The target is a bacterial 2Fe-2S ferredoxin-type domain-containing protein, or one domain of it: MKLNVVDRDGQTHELEVPAQGSLMEALRDPDYGLAAACGGMCSCATCHVYVAPEWIDRVPDRQSDEHELLTELEFAQKHSRLSCQIPLGAHLDGLQLTLAPEE

The starting binder is an antibody Fv: VH: QVELVQSGAEVKKPGESLKISCKGSGYTYKSYVDGWVRQAPGKGLEWMGEIDFGNGQTEYSPSFQGQVTISADKSISTAYLQWSSLKASDTAMYYCARGNVVEDYYTYWGQGTLVTVSS VL: DIALTQPASVSGSPGQSITISCTGTSSDLTDKSKVSWYQQHPGKAPKLMIYENSKRPSGVSNRFSGSKSGNTASLTISGLQAEDEADYYCSSYISRTGYWVFGGGTKLTVL

Predicted structure:
């Protein structure tokens, strides 16, 4: 599946990743992800992303634990998600996202 | 606990400019928005727009887009609402409200600023 | 054209329960939508009473409860007291447009 990612320097990347696992796993994988974008060792809180508005309804809703974590982040925005909370699949082919600044 | 203190009441004439303020004090969220809400005399609440203090991005209600300017100075925790040319129909109470950027509600409200525009 | 429809007024006697409705279209109030409710006494700023459809902020009496089913949110006030006489507004963030909307408001009279 394709991911369209804007990195922390504003550079656009089109990635080809397996349509399985979490978005965090895809972003940090050295074979096809942007491992340096997550600091090499990303946790759910450190791999925070902004999902493009047209894709928000295709991802699962925030669970309460994710919501609570997001309220404590300095760089949170309205469409902030933790990348570990987004399972990949064919329904997300072409997903557009931006990596949030490091906390 | 956040306290929002708004600037004092204004009496203006049509065509004059105006900038009112809403200053937050006490603890606040790391990432927050301030919204502006109009209430005409005897009428309901109307959302005008909001500003994200983290990135300076604004959102406006279609009814108010191009009619007002919302701005902020994060260093003093202050949001502003500004008109370049007031109309008599701008006579209203104006509230500011603050919420966390990821939440779908406003937790803290200012006391209101009454703006009266008459010839 | 986004609107949340509330009754203009409701009334009840002390000790009774009342419910205020807030109805939107299926595109404006979806299953994912979260409704908040604000109380406003005359000459005072609004106060948050309910958030995320049914949650109460600290300091709000458990006489206030909220729910949402389909396109309709409801605020229920049990054990009505004279101090509950106020205007009540529902509100929601409309994700398809990126902006907030308030309902038209409901005047509650306690007699």
């Amino acid at each position: 599946m394709k991911l369209n990612v804007v990195d922390r320097d504003g550079q656009t990347h089109e990635l080809e990743v397996p349509a399985q696992g979490s978005l965090m796993e895809a972003l940090r994988d050295p074979d096809y992800g942007l491992a340096a974008a997550c600091g090499g060792m990303c946790s759910c809180a450190t791999c925070h992303v902004y999902v493009a508005p047209e894709w928000i309804d295709r991802v699962p809703d925030r669970q309460s634990d994710e919501h609570e974590l997001l309220t404590e982040l300095e760089f949170a925005q309205k469409h902030s998600r933790l990348s570990c909370q987004i399972p990949l699949g064919a329904h997300l082919d072409g997903l557009q996202l931006t990596l949030a600044p490091e906390e | 606990q956040v306290e929002l203190v708004q600037s004092g009441a204004e009496v203006k004439k049509p065509g004059e400019s105006l900038k009112i303020s809403c200053k937050g004090s006490g603890y606040t969220y790391k990432s927050y928005v301030d919204g502006w809400v109009r209430q005409a005399p005897g009428k309901g609440l109307e959302w005008m727009g909001e500003i994200d203090f983290g990135n300076g991005q604004t959102e406006y209600s279609p009814s108010f887009q191009g009619q007002v300017t919302i701005s902020a100075d994060k260093s003093i925790s202050t949001a502003y609402l500004q008109w370049s040319s007031l109309k008599a129909s701008d006579t209203a109470m104006y509230y500011c409200a603050r919420g966390n950027v990821v939440e779908d509600y406003y937790t803290y409200w200012g006391q209101g600023t009454l703006v009266t525009v008459s010839s | 054209d986004i609107a949340l429809t509330q009754p203009a007024s409701v009334s009840g006697s002390p000790g009774q329960s009342i419910t205020i409705s807030c109805t939107g279209t299926s595109s404006d109030l979806t299953d994912k939508s979260k409704v908040s409710w604000y109380q406003q006494h005359p000459g005072k700023a609004p106060k948050l009473m309910i958030y995320e459809n049914s949650k109460r902020p600290s300091g709000v009496s458990n006489r206030f409860s909220g729910s949402k089913s389909g396109n309709t949110a409801s605020l229920t006030i049990s054990g009505l007291q004279a101090e509950d006489e106020a205007d009540y507004y529902c509100s929601s963030y409309i994700s398809r447009t990126g902006y907030w909307v308030f309902g038209g408001g409901t005047k509650l009279t306690v007699l």

Binder residues are marked HC (heavy chain) or LC (light chain) and numbered sequentially along each chain, not by an antibody scheme; unmarked residues are the target's. The site lies in helices and loops within the stretch from Pro53 to Ser80. All structures and binding outcomes described here come from computation, and none has been measured.

At the start, HC Asn100, HC Val101 and HC Val102 of CDR-H3 cover Arg62, Leu70, Thr71, Ala76 and Gln77. In CDR-H1, HC Lys30 rests against Leu73 and Glu74, and HC Ser31 hydrogen-bonds to the Ala76 backbone. Lys78 forms a salt bridge with HC Glu50 and lies against LC Tyr93, while LC Lys32 reaches Asp57 and Asp61. This design is the first template, and each trial is built on, and compared with, the template then current.

Trial 1, HC p.Ser31Phe + HC p.Glu103Asn + LC p.Tyr93Asp, is predicted to diminish binding greatly. The variant cannot be placed reliably on the target, so its contacts are unknown. Phenylalanine lacks the hydroxyl that can bond to the Ala76 backbone, and aspartate removes the ring beside Lys78, but no single mutation can be blamed.

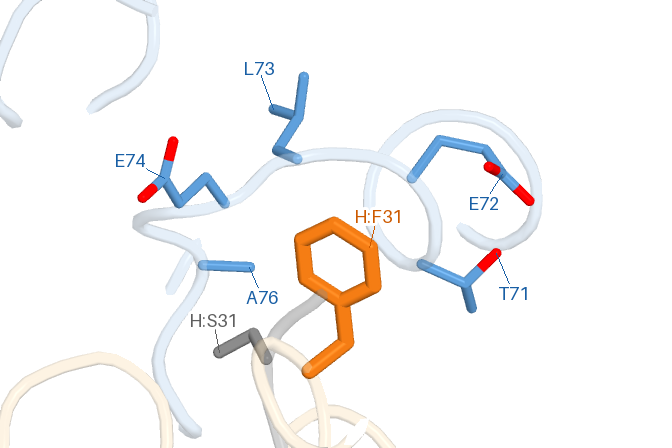
HC p.Ser31Phe is shown beside Thr71, Leu73, Glu74 and Ala76, with the old side chain gray, the new one orange and target residues blue. Each close-up shows one of several predicted models, with close polar atoms joined by dashes; only those that persist from model to model count as bonds in the text.

Trial 2, HC p.Ser31Met + LC p.Tyr93Arg, underperforms by a wide margin in silico. Again no dependable pose emerges. Methionine may be too large for the space near Ala76, and arginine would bring a positive charge toward Lys78; either could account for the result.

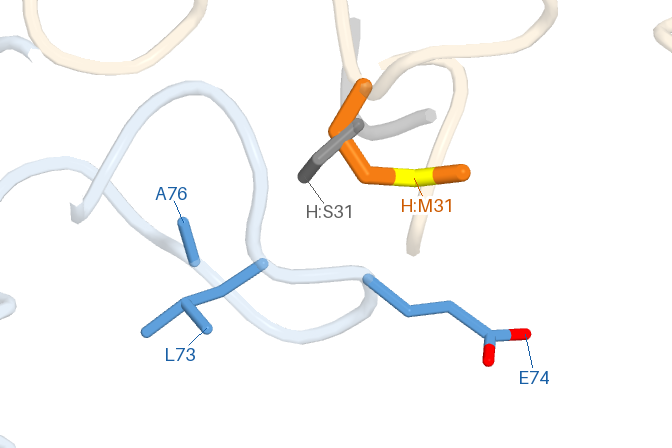
HC p.Ser31Met is shown with Leu73, Glu74 and Ala76.

In trial 3, HC p.Val102Ile + HC p.Glu103Asp + LC p.Lys34Pro is predicted to be neutral. HC Ile102 keeps valine's contacts and adds His67. HC Asp103 hydrogen-bonds to that histidine, which glutamate only grazes, and HC Ser31 gains a bond to the Leu73 backbone. LC position 34 makes no lasting contact before or after. The added contacts bring no net advantage, and the template stays.

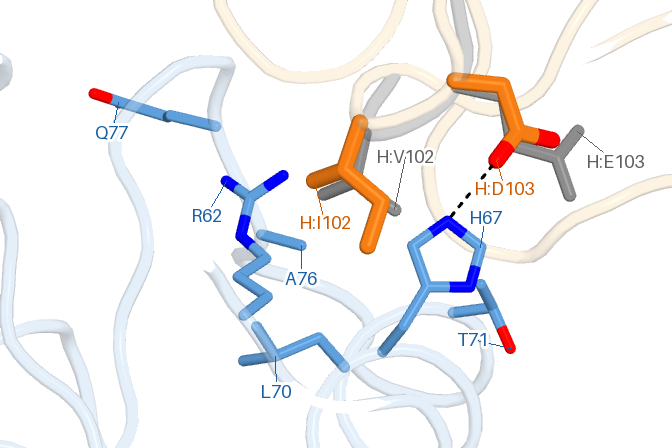
HC p.Val102Ile + HC p.Glu103Asp is shown among Arg62, His67, Leu70 and Thr71.

Trial 4, LC p.Lys32Arg, is predicted to boost binding. The lysine bonds to the Asp57 backbone and pairs with Asp61. Arginine instead hydrogen-bonds to the backbones of Ile56, Asp57 and Val59 and lies against Asp57 and Pro60, while LC Lys34 takes over the Asp61 salt bridge. The broad guanidinium group probably suits this spot because it can serve several carbonyls where a helix gives way to a loop. The variant becomes the template.

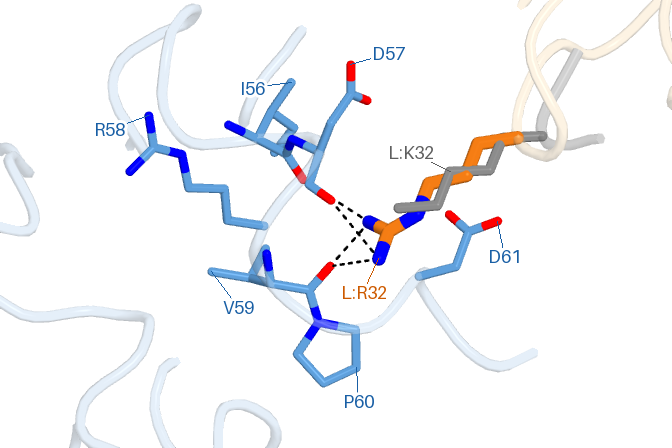
LC p.Lys32Arg is shown along the target segment from Ile56 to Asp61.

Trial 5, HC p.Asn100Arg + HC p.Glu103Ile, is predicted to be strongly deleterious. HC Arg100 forms a salt bridge with Glu68 but gives up asparagine's bond to the Thr71 backbone, and HC Ile103 remains peripheral. HC Val102 loses touch with Thr71, and HC Ser31 switches its backbone partner from Ala76 to Leu73. These shifts suggest a disturbed heavy-chain fit that the new charge pair cannot offset.

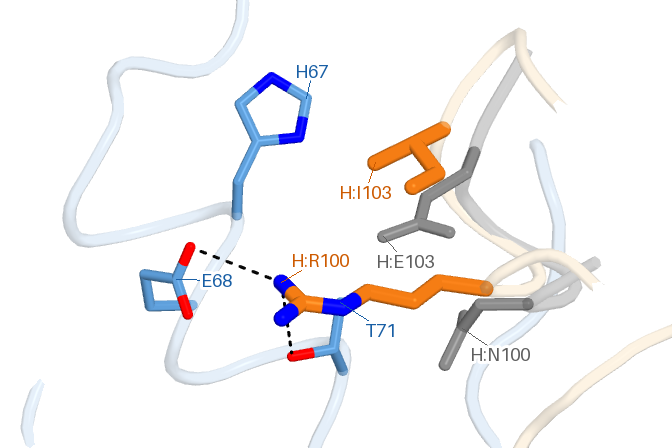
HC p.Asn100Arg + HC p.Glu103Ile is shown with His67, Glu68 and Thr71.

Trial 6, HC p.Val102Ile alone, matches the template in silico. The binder's backbone bond to Arg62 persists, as does packing against Arg62, Leu70 and Thr71, and the longer side chain reaches His67. There appears to be room for an extra carbon but little reward for it, and the mutation is not kept.

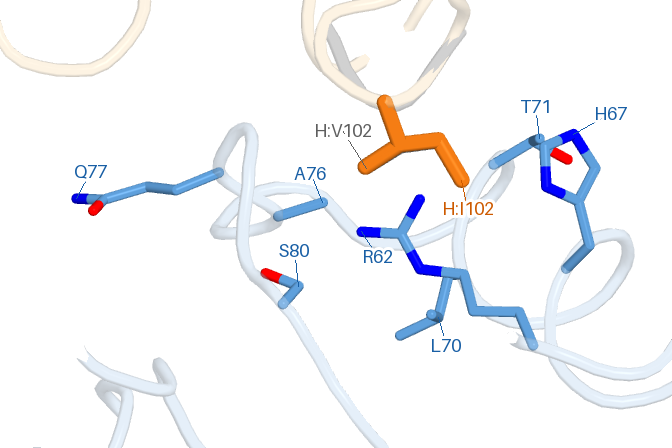
HC p.Val102Ile is shown among Arg62, His67, Leu70 and Thr71.

In trial 7, LC p.Tyr93Glu + LC p.Ser95Val leaves predicted binding about unchanged. LC Glu93 replaces aromatic packing against Lys78 with a salt bridge, and LC Val95 brushes Asp57 where serine brushes His79. LC Arg32 loses its Ile56 bond and its Pro60 contact. Gains and losses may cancel; in this setting, at least, the tyrosine ring seems dispensable.

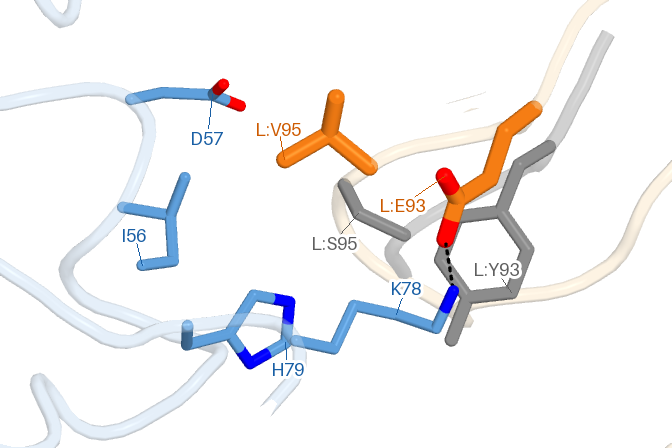
LC p.Tyr93Glu + LC p.Ser95Val is shown with Ile56, Asp57, Lys78 and His79.

Trial 8, HC p.Ser31Ala + LC p.Ser95Asn, outperforms the template in silico. HC Ala31 trades the hydrogen bond to Ala76 for packing against it, a natural role for a methyl group. LC Asn95 lightly touches Ile56 and Asp57 as well as His79. Nearby, HC Lys30 settles against Glu74 and LC Arg32 against Asp61. The contributions cannot be separated, and both mutations enter the template.

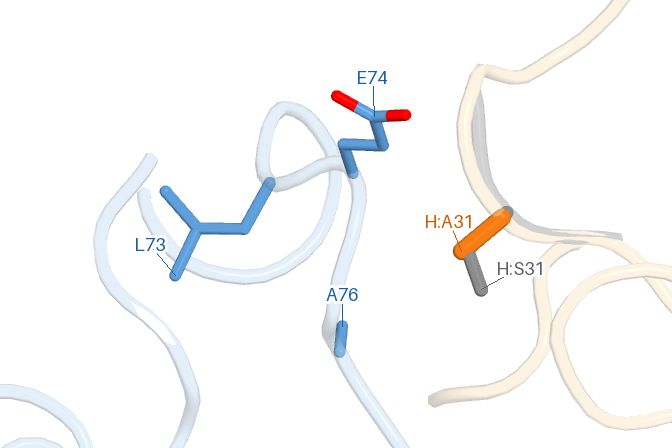
HC p.Ser31Ala is shown beside Leu73, Glu74 and Ala76.

Trial 9, HC p.Val102Ile + LC p.Lys34Leu, is predicted to diminish binding. HC Ile102 adds His67 as before, but LC Leu34 cannot pair with Asp61 and makes no stable contact. At Lys78, a salt bridge from HC Asp104 appears and a bond from the HC Val101 backbone disappears. Since isoleucine alone is neutral in trial 6, the lost Asp61 pairing is the likelier cause.

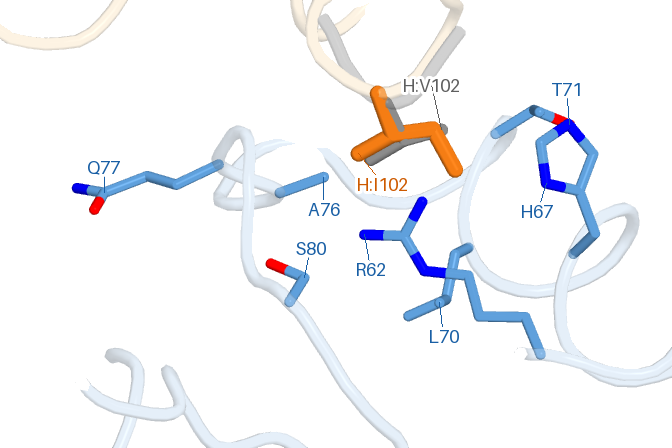
HC p.Val102Ile is shown with Arg62, His67, Leu70 and Thr71.

Trial 10 applies HC p.Val102Ile alone to the current template and is predicted to be neutral. The His67 contact and the bridge from HC Asp104 to Lys78 both recur. The template stays, and the comparison ties the decline in trial 9 to the leucine at LC position 34.

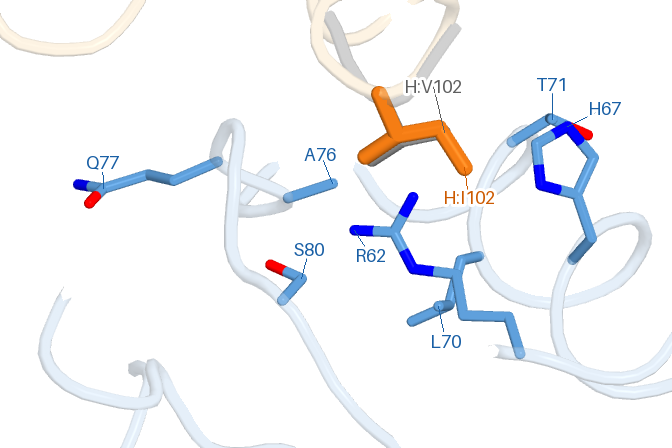
HC p.Val102Ile is shown near Arg62, His67, Leu70, Thr71 and Gln77.

With HC p.Lys30Tyr + LC p.Lys34Arg, trial 11 underperforms in silico. HC Tyr30 keeps the Glu74 contact and adds Glu72, while LC Arg34 preserves the Asp61 salt bridge. The contacts do not explain the decline.

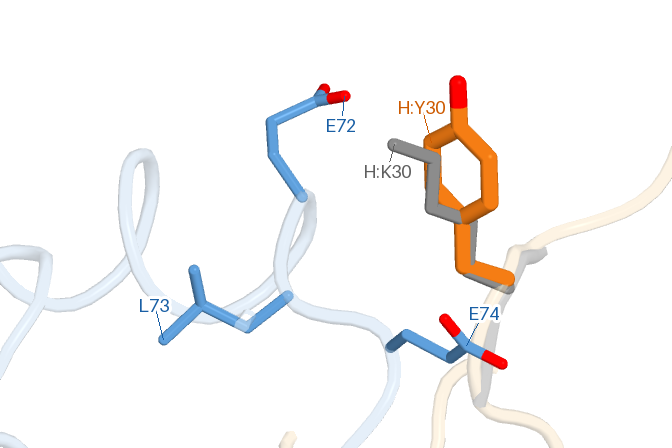
HC p.Lys30Tyr is shown beside Glu72, Leu73 and Glu74.

Trial 12, HC p.Val102Trp, is predicted to diminish binding sharply. Tryptophan spreads over His67, Leu70, Ala76, Gln77 and Lys78 and hydrogen-bonds to Thr71 and the His67 backbone, but the hold on Arg62 is gone. HC Asn100 leaves Thr71, HC Lys30 moves from Glu74 to Thr71 and Glu72, and HC Asp104 pairs with Lys78. The indole seems too large for a recess that accepts valine or isoleucine, forcing the binder to sit differently.

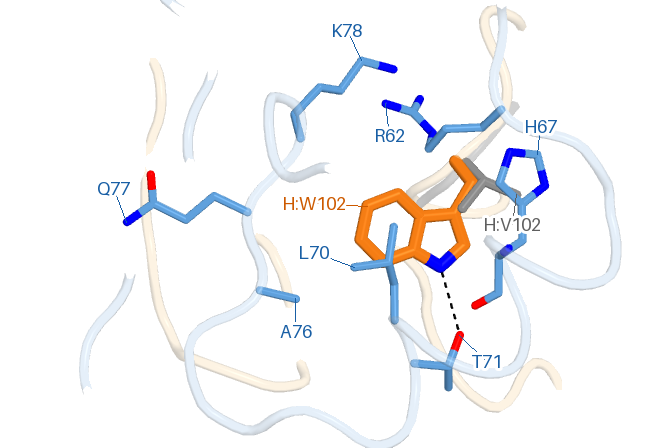
HC p.Val102Trp is shown with Arg62, His67, Leu70, Thr71 and Lys78, the old binder superimposed on the new pose.

Trial 13, HC p.Lys30Tyr + HC p.Ala31Phe + HC p.Asn100Thr, is predicted to be highly deleterious. The original residues meet Glu74, Ala76 and Thr71, respectively, but the variant's placement is too uncertain to assign contacts. As in trials 1 and 2, this coincides with bulk at HC position 31, which suggests crowding without isolating it.

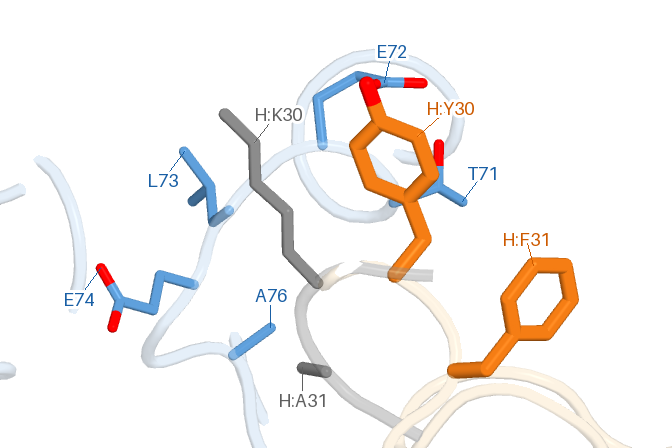
HC p.Lys30Tyr + HC p.Ala31Phe is shown near Thr71 to Glu74 and Ala76, the variant superimposed on the template's pose.

In trial 14, HC p.Ala31Ser + HC p.Asn100Thr + LC p.Trp100Ser falls far below the template in silico. HC Ser31 bonds to the Leu73 backbone in place of alanine's packing against Ala76. HC Thr100 still touches Thr71, now joined by HC Tyr29, but makes no hydrogen bond there. Lys78 loses its faint contact with LC Trp100 and its bond to the HC Val101 backbone. Removing the tryptophan might leave CDR-H3 less supported, though any of the mutations could contribute.

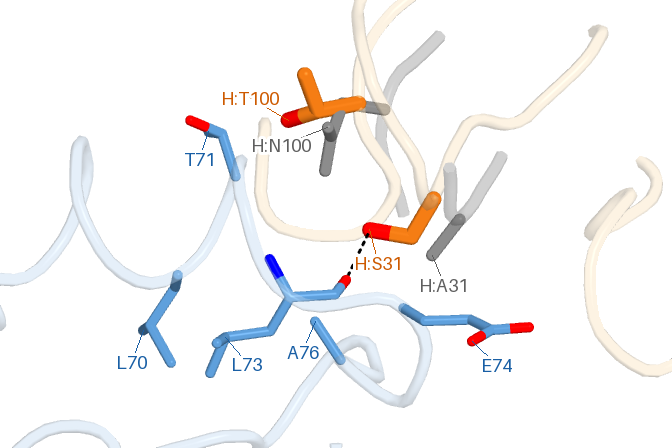
HC p.Ala31Ser + HC p.Asn100Thr is shown with Leu70, Thr71, Leu73 and Ala76.

Trial 15, HC p.Lys30Pro + HC p.Val102Ile + LC p.Arg96Ile, is predicted to be beneficial. HC Pro30 lies against Glu72 and Leu73 as well as Glu74, HC Ile102 adds His67, and LC Ile96 meets Glu54 where arginine has no steady partner. HC Tyr29, HC Val101 and LC Asn95 gain packing against Thr71, Lys78 and His79, respectively. Hydrogen bonds are lost between HC Asn100 and Thr71, HC Val101 and Lys78, and LC Arg32 and Ile56, so broader packing appears to outweigh them. The neutrality of HC p.Val102Ile alone points to the other mutations or to the combination. All three enter the template.

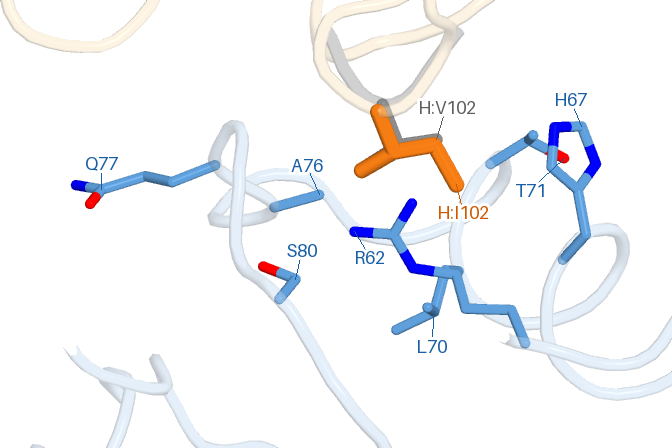
HC p.Val102Ile is shown beside Arg62, His67, Leu70 and Thr71.

Trial 16, the reversion LC p.Asn95Ser, performs on a par with the template in silico. Asparagine lies against Ile56 and His79 and hydrogen-bonds to Asp57, whereas serine only skims Pro53, Asp57 and His79. Those asparagine contacts apparently add little here, perhaps because they replace similar interactions with water. The template keeps LC Asn95.

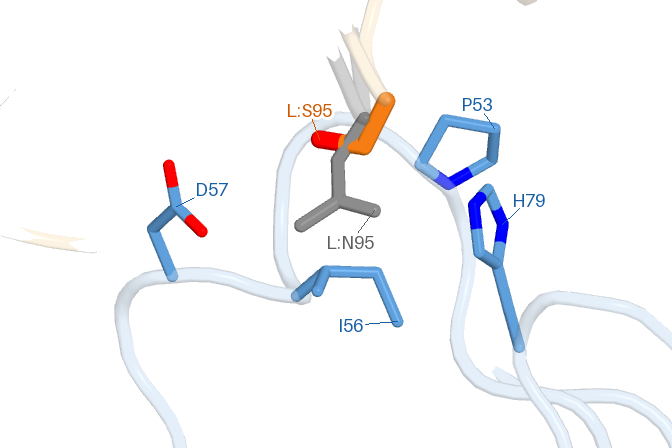
LC p.Asn95Ser is shown with Pro53, Ile56, Asp57 and His79.

The best design overall is that of trial 15, which far outperforms the start in silico. It carries HC p.Lys30Pro + HC p.Ser31Ala + HC p.Val102Ile + LC p.Lys32Arg + LC p.Ser95Asn + LC p.Arg96Ile, and its interface is modelled with confidence.

Its sequence is: VH: QVELVQSGAEVKKPGESLKISCKGSGYTYPAYVDGWVRQAPGKGLEWMGEIDFGNGQTEYSPSFQGQVTISADKSISTAYLQWSSLKASDTAMYYCARGNVIEDYYTYWGQGTLVTVSS VL: DIALTQPASVSGSPGQSITISCTGTSSDLTDRSKVSWYQQHPGKAPKLMIYENSKRPSGVSNRFSGSKSGNTASLTISGLQAEDEADYYCSSYINITGYWVFGGGTKLTVL

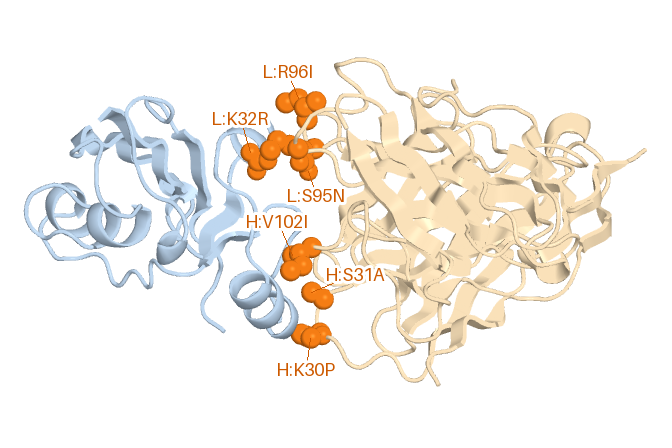
The whole final complex is shown with the target pale blue, the binder pale orange and side chains that differ from the start as orange spheres.

For this target, the predictions favor a core of modestly sized CDR-H3 side chains: HC Asn100 against Thr71, HC Val101 across Ala76 to Lys78, and valine or isoleucine at HC position 102, packed against Leu70 and Thr71 with its backbone bonded to Arg62. Beside the stretch from Glu72 to Ala76 they favor compact residues, HC Pro30 and HC Ala31, although each is tested only alongside other mutations.

From the light chain they favor positive charge near Asp57 and Asp61. LC Arg32, bonding to the target backbone, is the clearest single gain, and LC Lys34 supplies a salt bridge worth keeping. Lys78 is met by HC Glu50 and by tyrosine, or apparently glutamate, at LC position 93. LC Ile96 may add useful packing at Glu54, while LC position 95 accepts asparagine or serine.

The predictions disfavor tryptophan at HC position 102 and leucine at LC position 34. On the weaker evidence of combined mutations, they also discourage bulk at HC position 31, tyrosine at HC position 30 and replacement of HC Asn100. New contacts are expected to help little if making them displaces CDR-H3 from Arg62 and Thr71.